# Mutations in an antibody Fv against a HigA family antidote protein

The target was a HigA family addiction module antidote protein from Bacteroidota: MADYKVVNSRGKEIYTDVNLHPGEILQMELAARNIKKAECAELLGIKPGHFSELLHGKRHVSAATAIRLQKLLGISAEYWMRIQVYHDLFIERNKKSEAA

Starting Fv, numbered sequentially along each chain: VH: EVKLEESGGGLVQPGGSMKLSCVASGITFSRNLMSWVRQSPEKGLEWVAEIDGKANNYATHYAASVKGRFTISRDDSKSSVYLQMNNLRPEDTGIYYCTTEINTILIPMYWGQGTSLTVSS VL: DIVLTQSPASLAVSLGQRATISCRASESVKNIFGNNLNWFQQRPGQPPKLLIYAASNLESGVPARFSGSGSGTDFSLNIHPMEEDDTAMYFCQQLSKYSQTFGGGTKLEIK

Here is the predicted structure of the unmutated complex.
Amino acid sequence: MADYKVVNSRGKEIYTDVNLHPGEILQMELAARNIKKAECAELLGIKPGHFSELLHGKRHVSAATAIRLQKLLGISAEYWMRIQVYHDLFIERNKKSEAA
Amino acid sequence: EVKLEESGGGLVQPGGSMKLSCVASGITFSRNLMSWVRQSPEKGLEWVAEIDGKANNYATHYAASVKGRFTISRDDSKSSVYLQMNNLRPEDTGIYYCTTEINTILIPMYWGQGTSLTVSS
Amino acid sequence: DIVLTQSPASLAVSLGQRATISCRASESVKNIFGNNLNWFQQRPGQPPKLLIYAASNLESGVPARFSGSGSGTDFSLNIHPMEEDDTAMYFCQQLSKYSQTFGGGTKLEIK
């Protein structure tokens, strides 16, 4: 299966990990910018528990959230949505045949 | 806090060689791209060379003006980047800055204090 | 290489007033990630210091009187209100996949 890798704005790979959920990438970005999780949740209008689920890959980045992330962090909404799509496909491909 | 400390500059004759070093702290060194940028009154700020981190297999790239004469390298165990400069020319004269890109989606860049190189007869 | 043209080359601004510095790129620096353009301040005898990254993101510890705007090929750095400490050279920079280029700089001083 082809691995998806996250790239920066120069098109260079950021992480050695592959198939990351956009929430995991967001967590790393917040840490690099020294932005607190609670502050980000408030600015995005997301309940703290739901935001925790997002950061740990248990909740999708919605289009509405992606647009707010663009306004907050300057990273395009399309970037977040693409990462979500690749992650979802990776998860779904690894589910099949496990019904045993 | 990101800190970069350059060393190795000085006076050298045309055709000579010099090696610059830069020690970094306050970053996860192996993840970050390192580069050298030089500054002169005539040419302003000019990118010289870069070396990627581990995720990009330590790939190197050079400005056309130095390609074949300069070699960038790094030692992640020492958090250090180097610039070997051969066949130096007067137009290589300037202040050489070590720089790093924080390897995140949007790329903040930080600079060292610089080390002076003078290529003169 | 993408050529960055800064204007003006030199600017004198009264204390408390607005200083505006332009950077124009020979081709778009915008991609799906945004605008890959940084602004630096260089005070006399010092190295460049990051002010703004990705066109409009203020670096931590930089005063809010600095702001960046623009997209694609046309970018501006604004300083309002102008303070004595702001006397310096200002540079824009773009980052492409395999190269970096800088503007020629703008000298800003108190009128």

All structures and binding outcomes come from prediction, and none was measured.

Trial 1. Heavy-chain D52K and E101I with light-chain I32Y and A55V ranked far worse than the starting design, which remained the template (the best design so far). No reliable pose emerged. Heavy-chain Asp52 (CDR-H2) and Glu101 (CDR-H3) had formed salt bridges with target Lys12 and Arg10, respectively, so removing both acids and adding a positive charge was probably costly. Light-chain Ile32 (CDR-L1) had contacted target Ser76 and Arg82, while Ala55 (CDR-L2) had no steady contact.

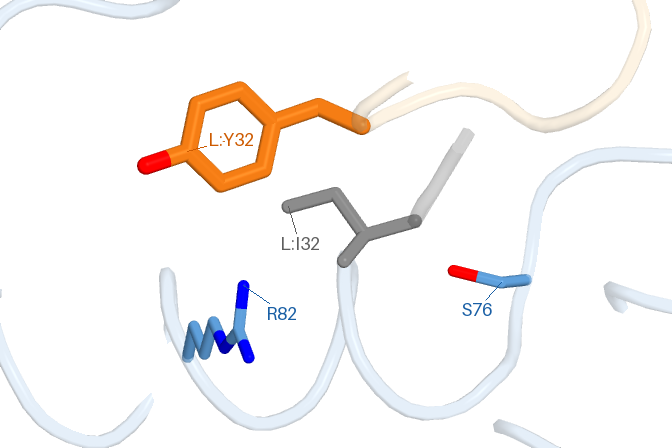
Light-chain I32Y overlaid on the template's pose near target Ser76 and Arg82, with the old side chain gray, the new one orange and target residues blue. Each close-up shows one of several predicted models, with close polar atoms joined by dashes; the text counts only contacts that most of the models share.

Trial 2. With heavy-chain A55P and I107M and light-chain K97P and Y98I, the modelled interaction got stronger, and this variant became the template. Heavy-chain Pro55 (CDR-H2) extended alanine's packing from target Glu13 to Ile14, while Met107 (CDR-H3) preserved packing against target Asn8 and Arg10. In CDR-L3, light-chain Pro97 kept a backbone hydrogen bond to target Lys12 but lost that to Arg10, and Ile98 stayed peripheral. Broader packing and the removal of a lysine near basic target residues may both have helped.

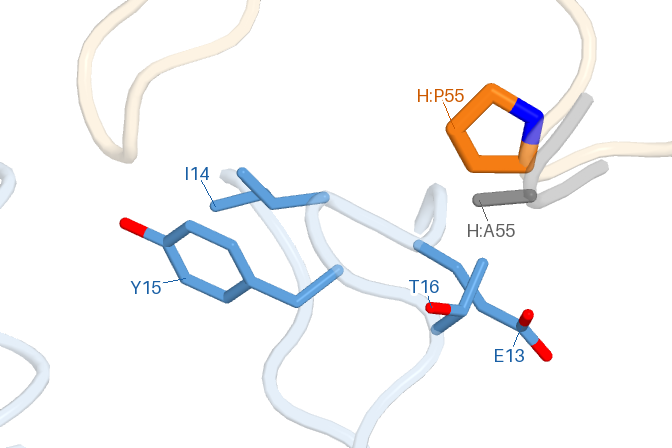
Heavy-chain A55P beside target Glu13, Ile14, Tyr15 and Thr16.

Trial 3. Heavy-chain T104W and I105Y with light-chain N31L and L95W had a strongly negative predicted effect. The complex could not be modelled confidently. In CDR-H3, heavy-chain Thr104 had been peripheral, but Ile105 had packed against target Ile14, Glu29, Ile75 and Tyr79. Light-chain Asn31 (CDR-L1) had hydrogen-bonded to the target Ser9 backbone, which leucine's side chain cannot do, and Leu95 (CDR-L3) had rested against target Arg10. The large aromatics may have crowded the site.

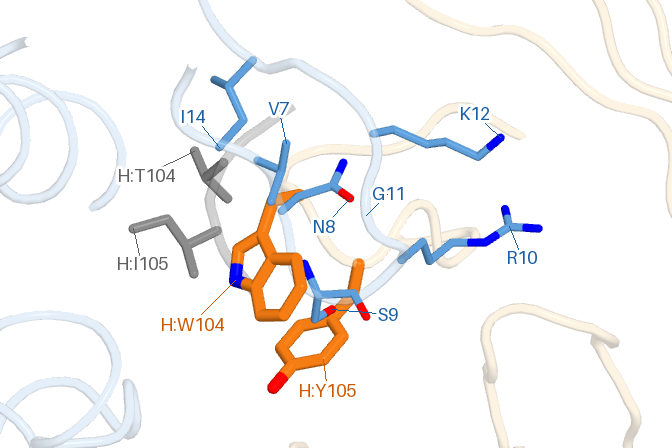
Heavy-chain I105Y and T104W overlaid on the template's pose near target Val7 to Lys12 and Ile14.

Trial 4. Combining heavy-chain L33Q and N56S with light-chain I98L made binding less likely, by the model. Heavy-chain Gln33 (CDR-H1) lost leucine's packing against target Lys12. Heavy-chain Ser56 (CDR-H2) retained the hydrogen bond to the target Glu13 backbone but no longer packed against Lys12 or Glu13. Light-chain position 98 stayed marginal, so reduced cover of the target lysine's aliphatic stem was a plausible cause.

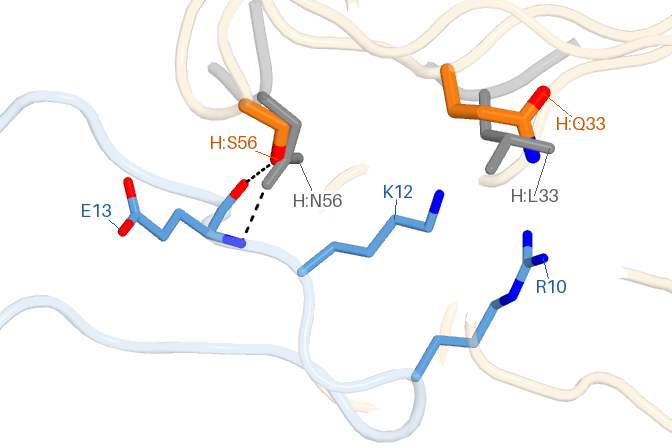
Heavy-chain N56S and L33Q near target Arg10, Lys12 and Glu13.

Trial 5. Heavy-chain T104A with light-chain I32E and N57K ranked better and was carried forward as the template. Light-chain Glu32 exchanged packing against target Tyr79 and a backbone hydrogen bond to Ser76 for a salt bridge with target Arg82. Heavy-chain Ala104 and light-chain Lys57 (CDR-L2), like their predecessors, only grazed the target, while heavy-chain Ile102 gained packing against target Ala32. The new charge pair was the likeliest contributor, although it was not tested alone.

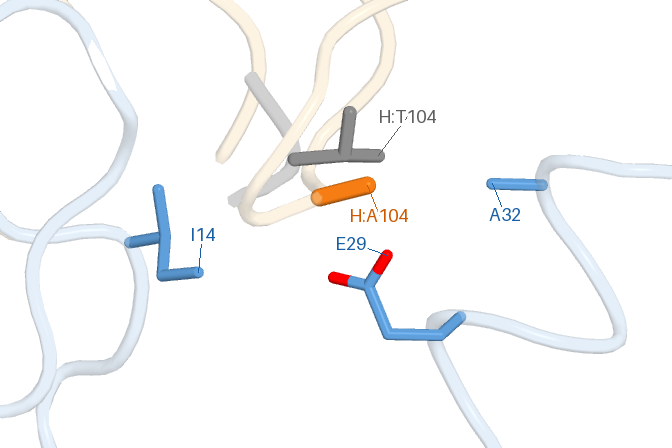
Heavy-chain T104A near target Ile14, Glu29 and Ala32.

Trial 6. The predicted effect of heavy-chain L33Y, N56Q and M107G with light-chain K57N was negative. Heavy-chain Tyr33 added a hydrogen bond to target Arg10, but Gln56 stopped packing against target Glu13, and Gly107, lacking a side chain, gave up target Asn8 and Arg10. Heavy-chain Pro55 also lost much of its packing, and light-chain Asn57 remained peripheral. These losses apparently outweighed the new hydrogen bonds.

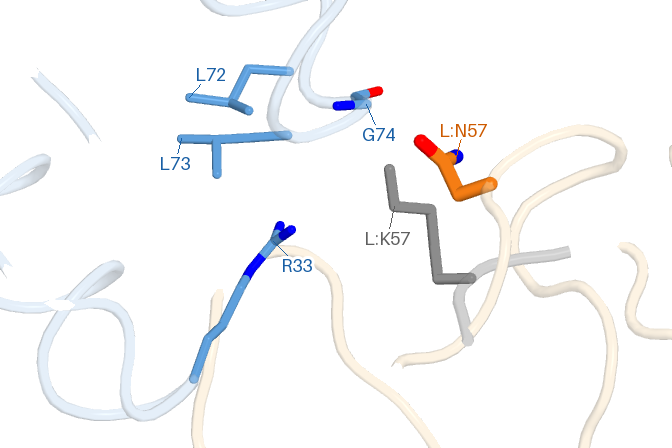
Light-chain K57N near target Arg33, Leu72, Leu73 and Gly74.

Trial 7. Under heavy-chain I102T and A104S with light-chain S99R, the modelled interaction became much weaker. In CDR-H3, heavy-chain Ser104 gained a hydrogen bond to target Glu29, but Thr102 lost the packing against target Ala32, and Asn103 lost its hold on target Ile14. Light-chain Arg99 (CDR-L3) lacked serine's backbone hydrogen bond to target Arg10 and may have been repelled by its like charge.

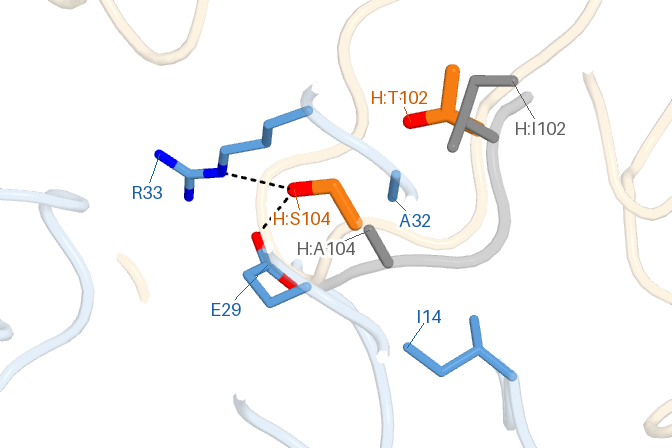
Heavy-chain A104S and I102T near target Ile14, Glu29, Ala32 and Arg33.

Trial 8. Heavy-chain D52G, P55S and I105F with light-chain N36G ranked far below the template. The pose was uncertain. The glycines removed the heavy-chain Asp52 salt bridge to target Lys12 and the side chain with which light-chain Asn36 (CDR-L1) had hydrogen-bonded to target Ser9. Heavy-chain Pro55 had covered target Glu13 to Thr16, and phenylalanine may have been too bulky for the hydrophobic site around heavy-chain Ile105.

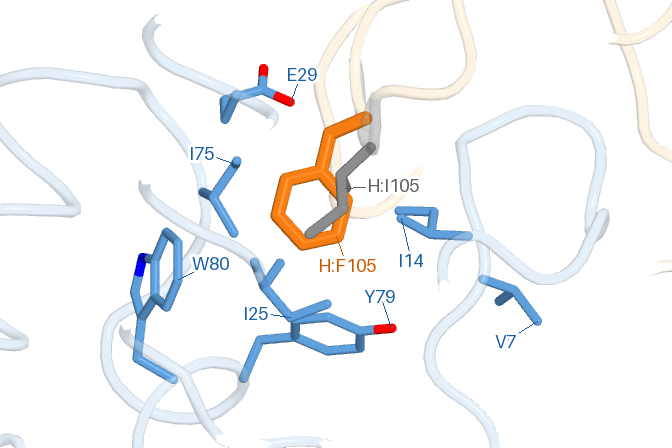
Heavy-chain I105F among target Val7, Ile14, Ile25, Glu29, Ile75, Tyr79 and Trp80.

Trial 9. A variant with heavy-chain E50S and I105L and light-chain K57N was less likely to bind, by the model. Heavy-chain Ser50 (CDR-H2) lost glutamate's salt bridges to target Arg10 and Lys12, the most plausible cause. Heavy-chain Leu105 kept the backbone hydrogen bonds to target Ser9 and Glu29 and still packed against Ile25, Ile75 and Tyr79. Light-chain Asn57 gained a hydrogen bond to target Arg33, but Asn36 loosened its grip on target Ser9.

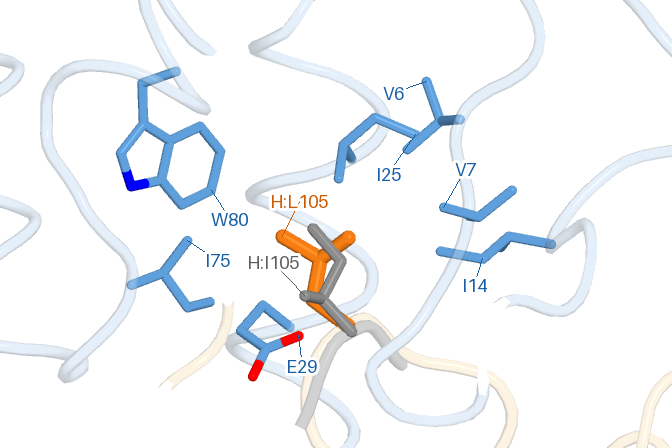
Heavy-chain I105L among target Val6, Val7, Ile14, Ile25, Glu29, Ile75 and Trp80.

Trial 10. For heavy-chain I105T with light-chain E32T, Y53D and I98V, the predicted effect was strongly negative. The model found no dependable arrangement. Threonine put a smaller, polar group at the largely hydrophobic site of heavy-chain position 105 and removed the light-chain Glu32 charge that had paired with target Arg82. Either change could have mattered, whereas light-chain Tyr53 (framework) and Ile98 had only brushed the target.

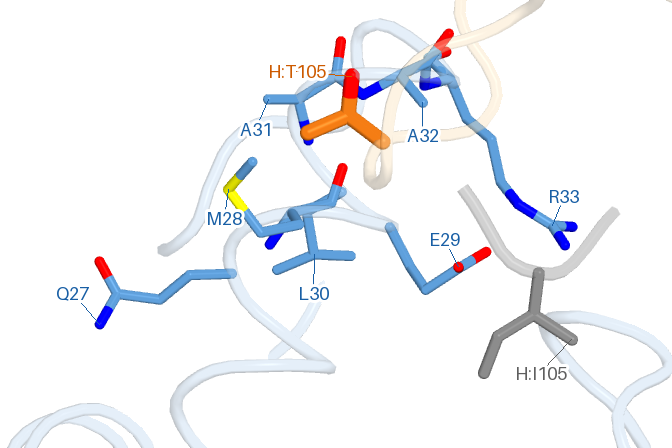
Heavy-chain I105T overlaid on the template's pose near target Gln27 to Arg33.

Trial 11. Heavy-chain N103D with light-chain S96H and S99K ranked far worse. No trustworthy pose was obtained. Heavy-chain Asn103 had hydrogen-bonded to the target Ile14 backbone, and aspartate lacks its amide donor. Light-chain Ser96 and Ser99 (CDR-L3) had made backbone hydrogen bonds to target Arg10, where larger or positive side chains may have fitted poorly.

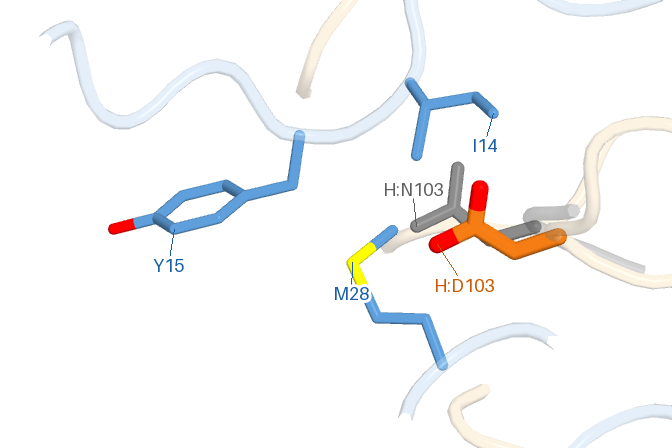
Heavy-chain N103D near target Ile14, Tyr15 and Met28.

Trial 12. Binding became much less likely, by the model, with heavy-chain L33Y and P55S and light-chain K57N. Heavy-chain Ser55 traded proline's broad packing for a hydrogen bond to the target Glu13 backbone, and Asn103 shifted from target Ile14 to Asn8. Heavy-chain Tyr33 still packed against target Lys12 and added a hydrogen bond to Asn8, while light-chain Asn57 stayed marginal. The milder decline in trial 6, which shared L33Y and K57N, suggested a role for P55S without isolating it.

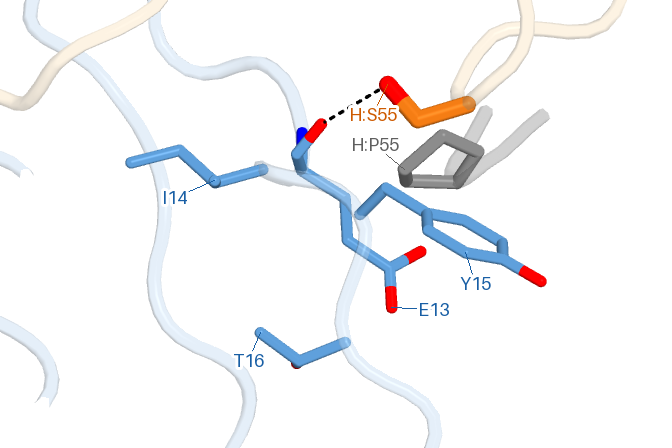
Heavy-chain P55S beside target Glu13, Ile14, Tyr15 and Thr16.

Trial 13. Heavy-chain D52T, P55N and Y110H greatly weakened the modelled interaction. Heavy-chain Thr52 still packed against target Lys12 but could not form the salt bridge. Heavy-chain Asn55 hydrogen-bonded to the target Ile14 backbone yet packed only against Tyr15, and His110 (CDR-H3) lost a faint contact with target Ala32. The hydrogen bond apparently could not replace the lost charge and packing.

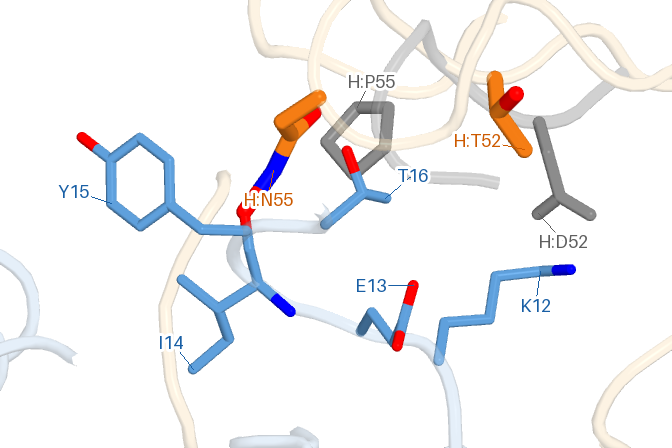
Heavy-chain P55N and D52T beside target Lys12 to Thr16.

Trial 14. Heavy-chain D52Y with light-chain E32Q and S96R had a large negative predicted effect. The Fv could not be placed with confidence. The mutations removed the acids paired with target Lys12 and Arg82 and put arginine where light-chain Ser96 had bonded to target Arg10, all plausibly eroding charge complementarity.

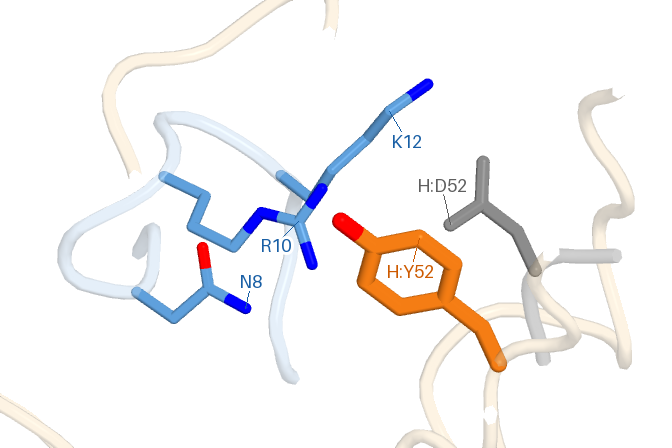
Heavy-chain D52Y near target Asn8, Arg10 and Lys12.

Trial 15. The variant with heavy-chain I105P and light-chain F33Y and P97I ranked far worse. Its pose was unresolved. Proline lacks a backbone NH, so it may have broken the hydrogen bonding of heavy-chain position 105 to target Ser9 and Glu29. Light-chain Phe33 (CDR-L1) had packed against target Val7 to Ser9 and Tyr79, and Pro97 had bonded to target Lys12; the effects of replacing them could not be separated.

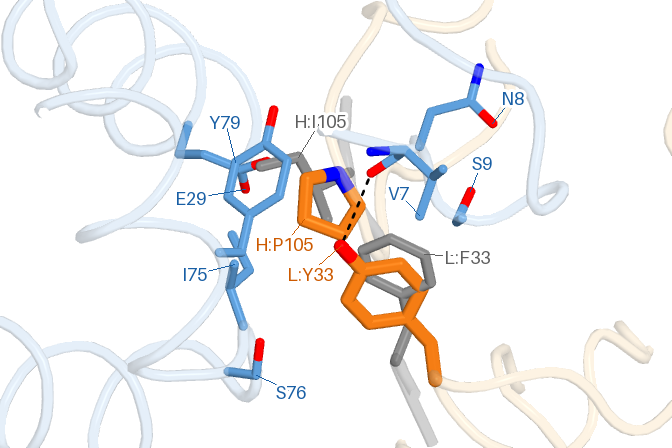
Heavy-chain I105P and light-chain F33Y overlaid on the template's pose near target Val7 to Ser9, Glu29, Ile75, Ser76 and Tyr79.

The best design came from trial 5 and ranked far better than the start, with a confidently predicted interface. It carried heavy-chain A55P, T104A and I107M and light-chain I32E, N57K, K97P and Y98I: VH: EVKLEESGGGLVQPGGSMKLSCVASGITFSRNLMSWVRQSPEKGLEWVAEIDGKPNNYATHYAASVKGRFTISRDDSKSSVYLQMNNLRPEDTGIYYCTTEINAILMPMYWGQGTSLTVSS VL: DIVLTQSPASLAVSLGQRATISCRASESVKNEFGNNLNWFQQRPGQPPKLLIYAASKLESGVPARFSGSGSGTDFSLNIHPMEEDDTAMYFCQQLSPISQTFGGGTKLEIK

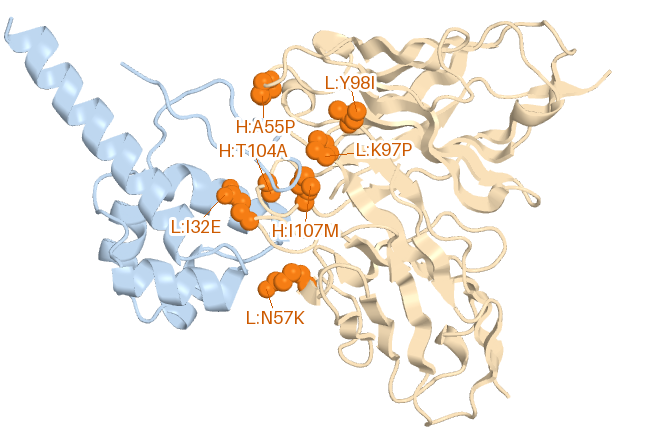
The final complex, with the target pale blue, the binder pale orange and side chains that differ from the start as orange spheres.

Although no mutation was tested alone, the predictions favored acids facing the target's basic residues: heavy-chain Glu50, Asp52 and Glu101 around target Arg10 and Lys12, and light-chain Glu32 opposite target Arg82. They favored a medium-sized aliphatic residue with a free backbone NH at heavy-chain 105, against target Ile25, Ile75 and Tyr79. Nonpolar side chains at heavy-chain 33, 55, 102 and 107 and light-chain 33 supplied further packing, while asparagines at heavy-chain 56 and 103 and light-chain 31 and 36 hydrogen-bonded to the target's Ser9 to Ile14 loop. The predictions disfavored removing those acids, adding positive charge or bulk at light-chain 96 and 99, placing aromatic, polar or proline residues at heavy-chain 105, and trading broad packing for isolated hydrogen bonds.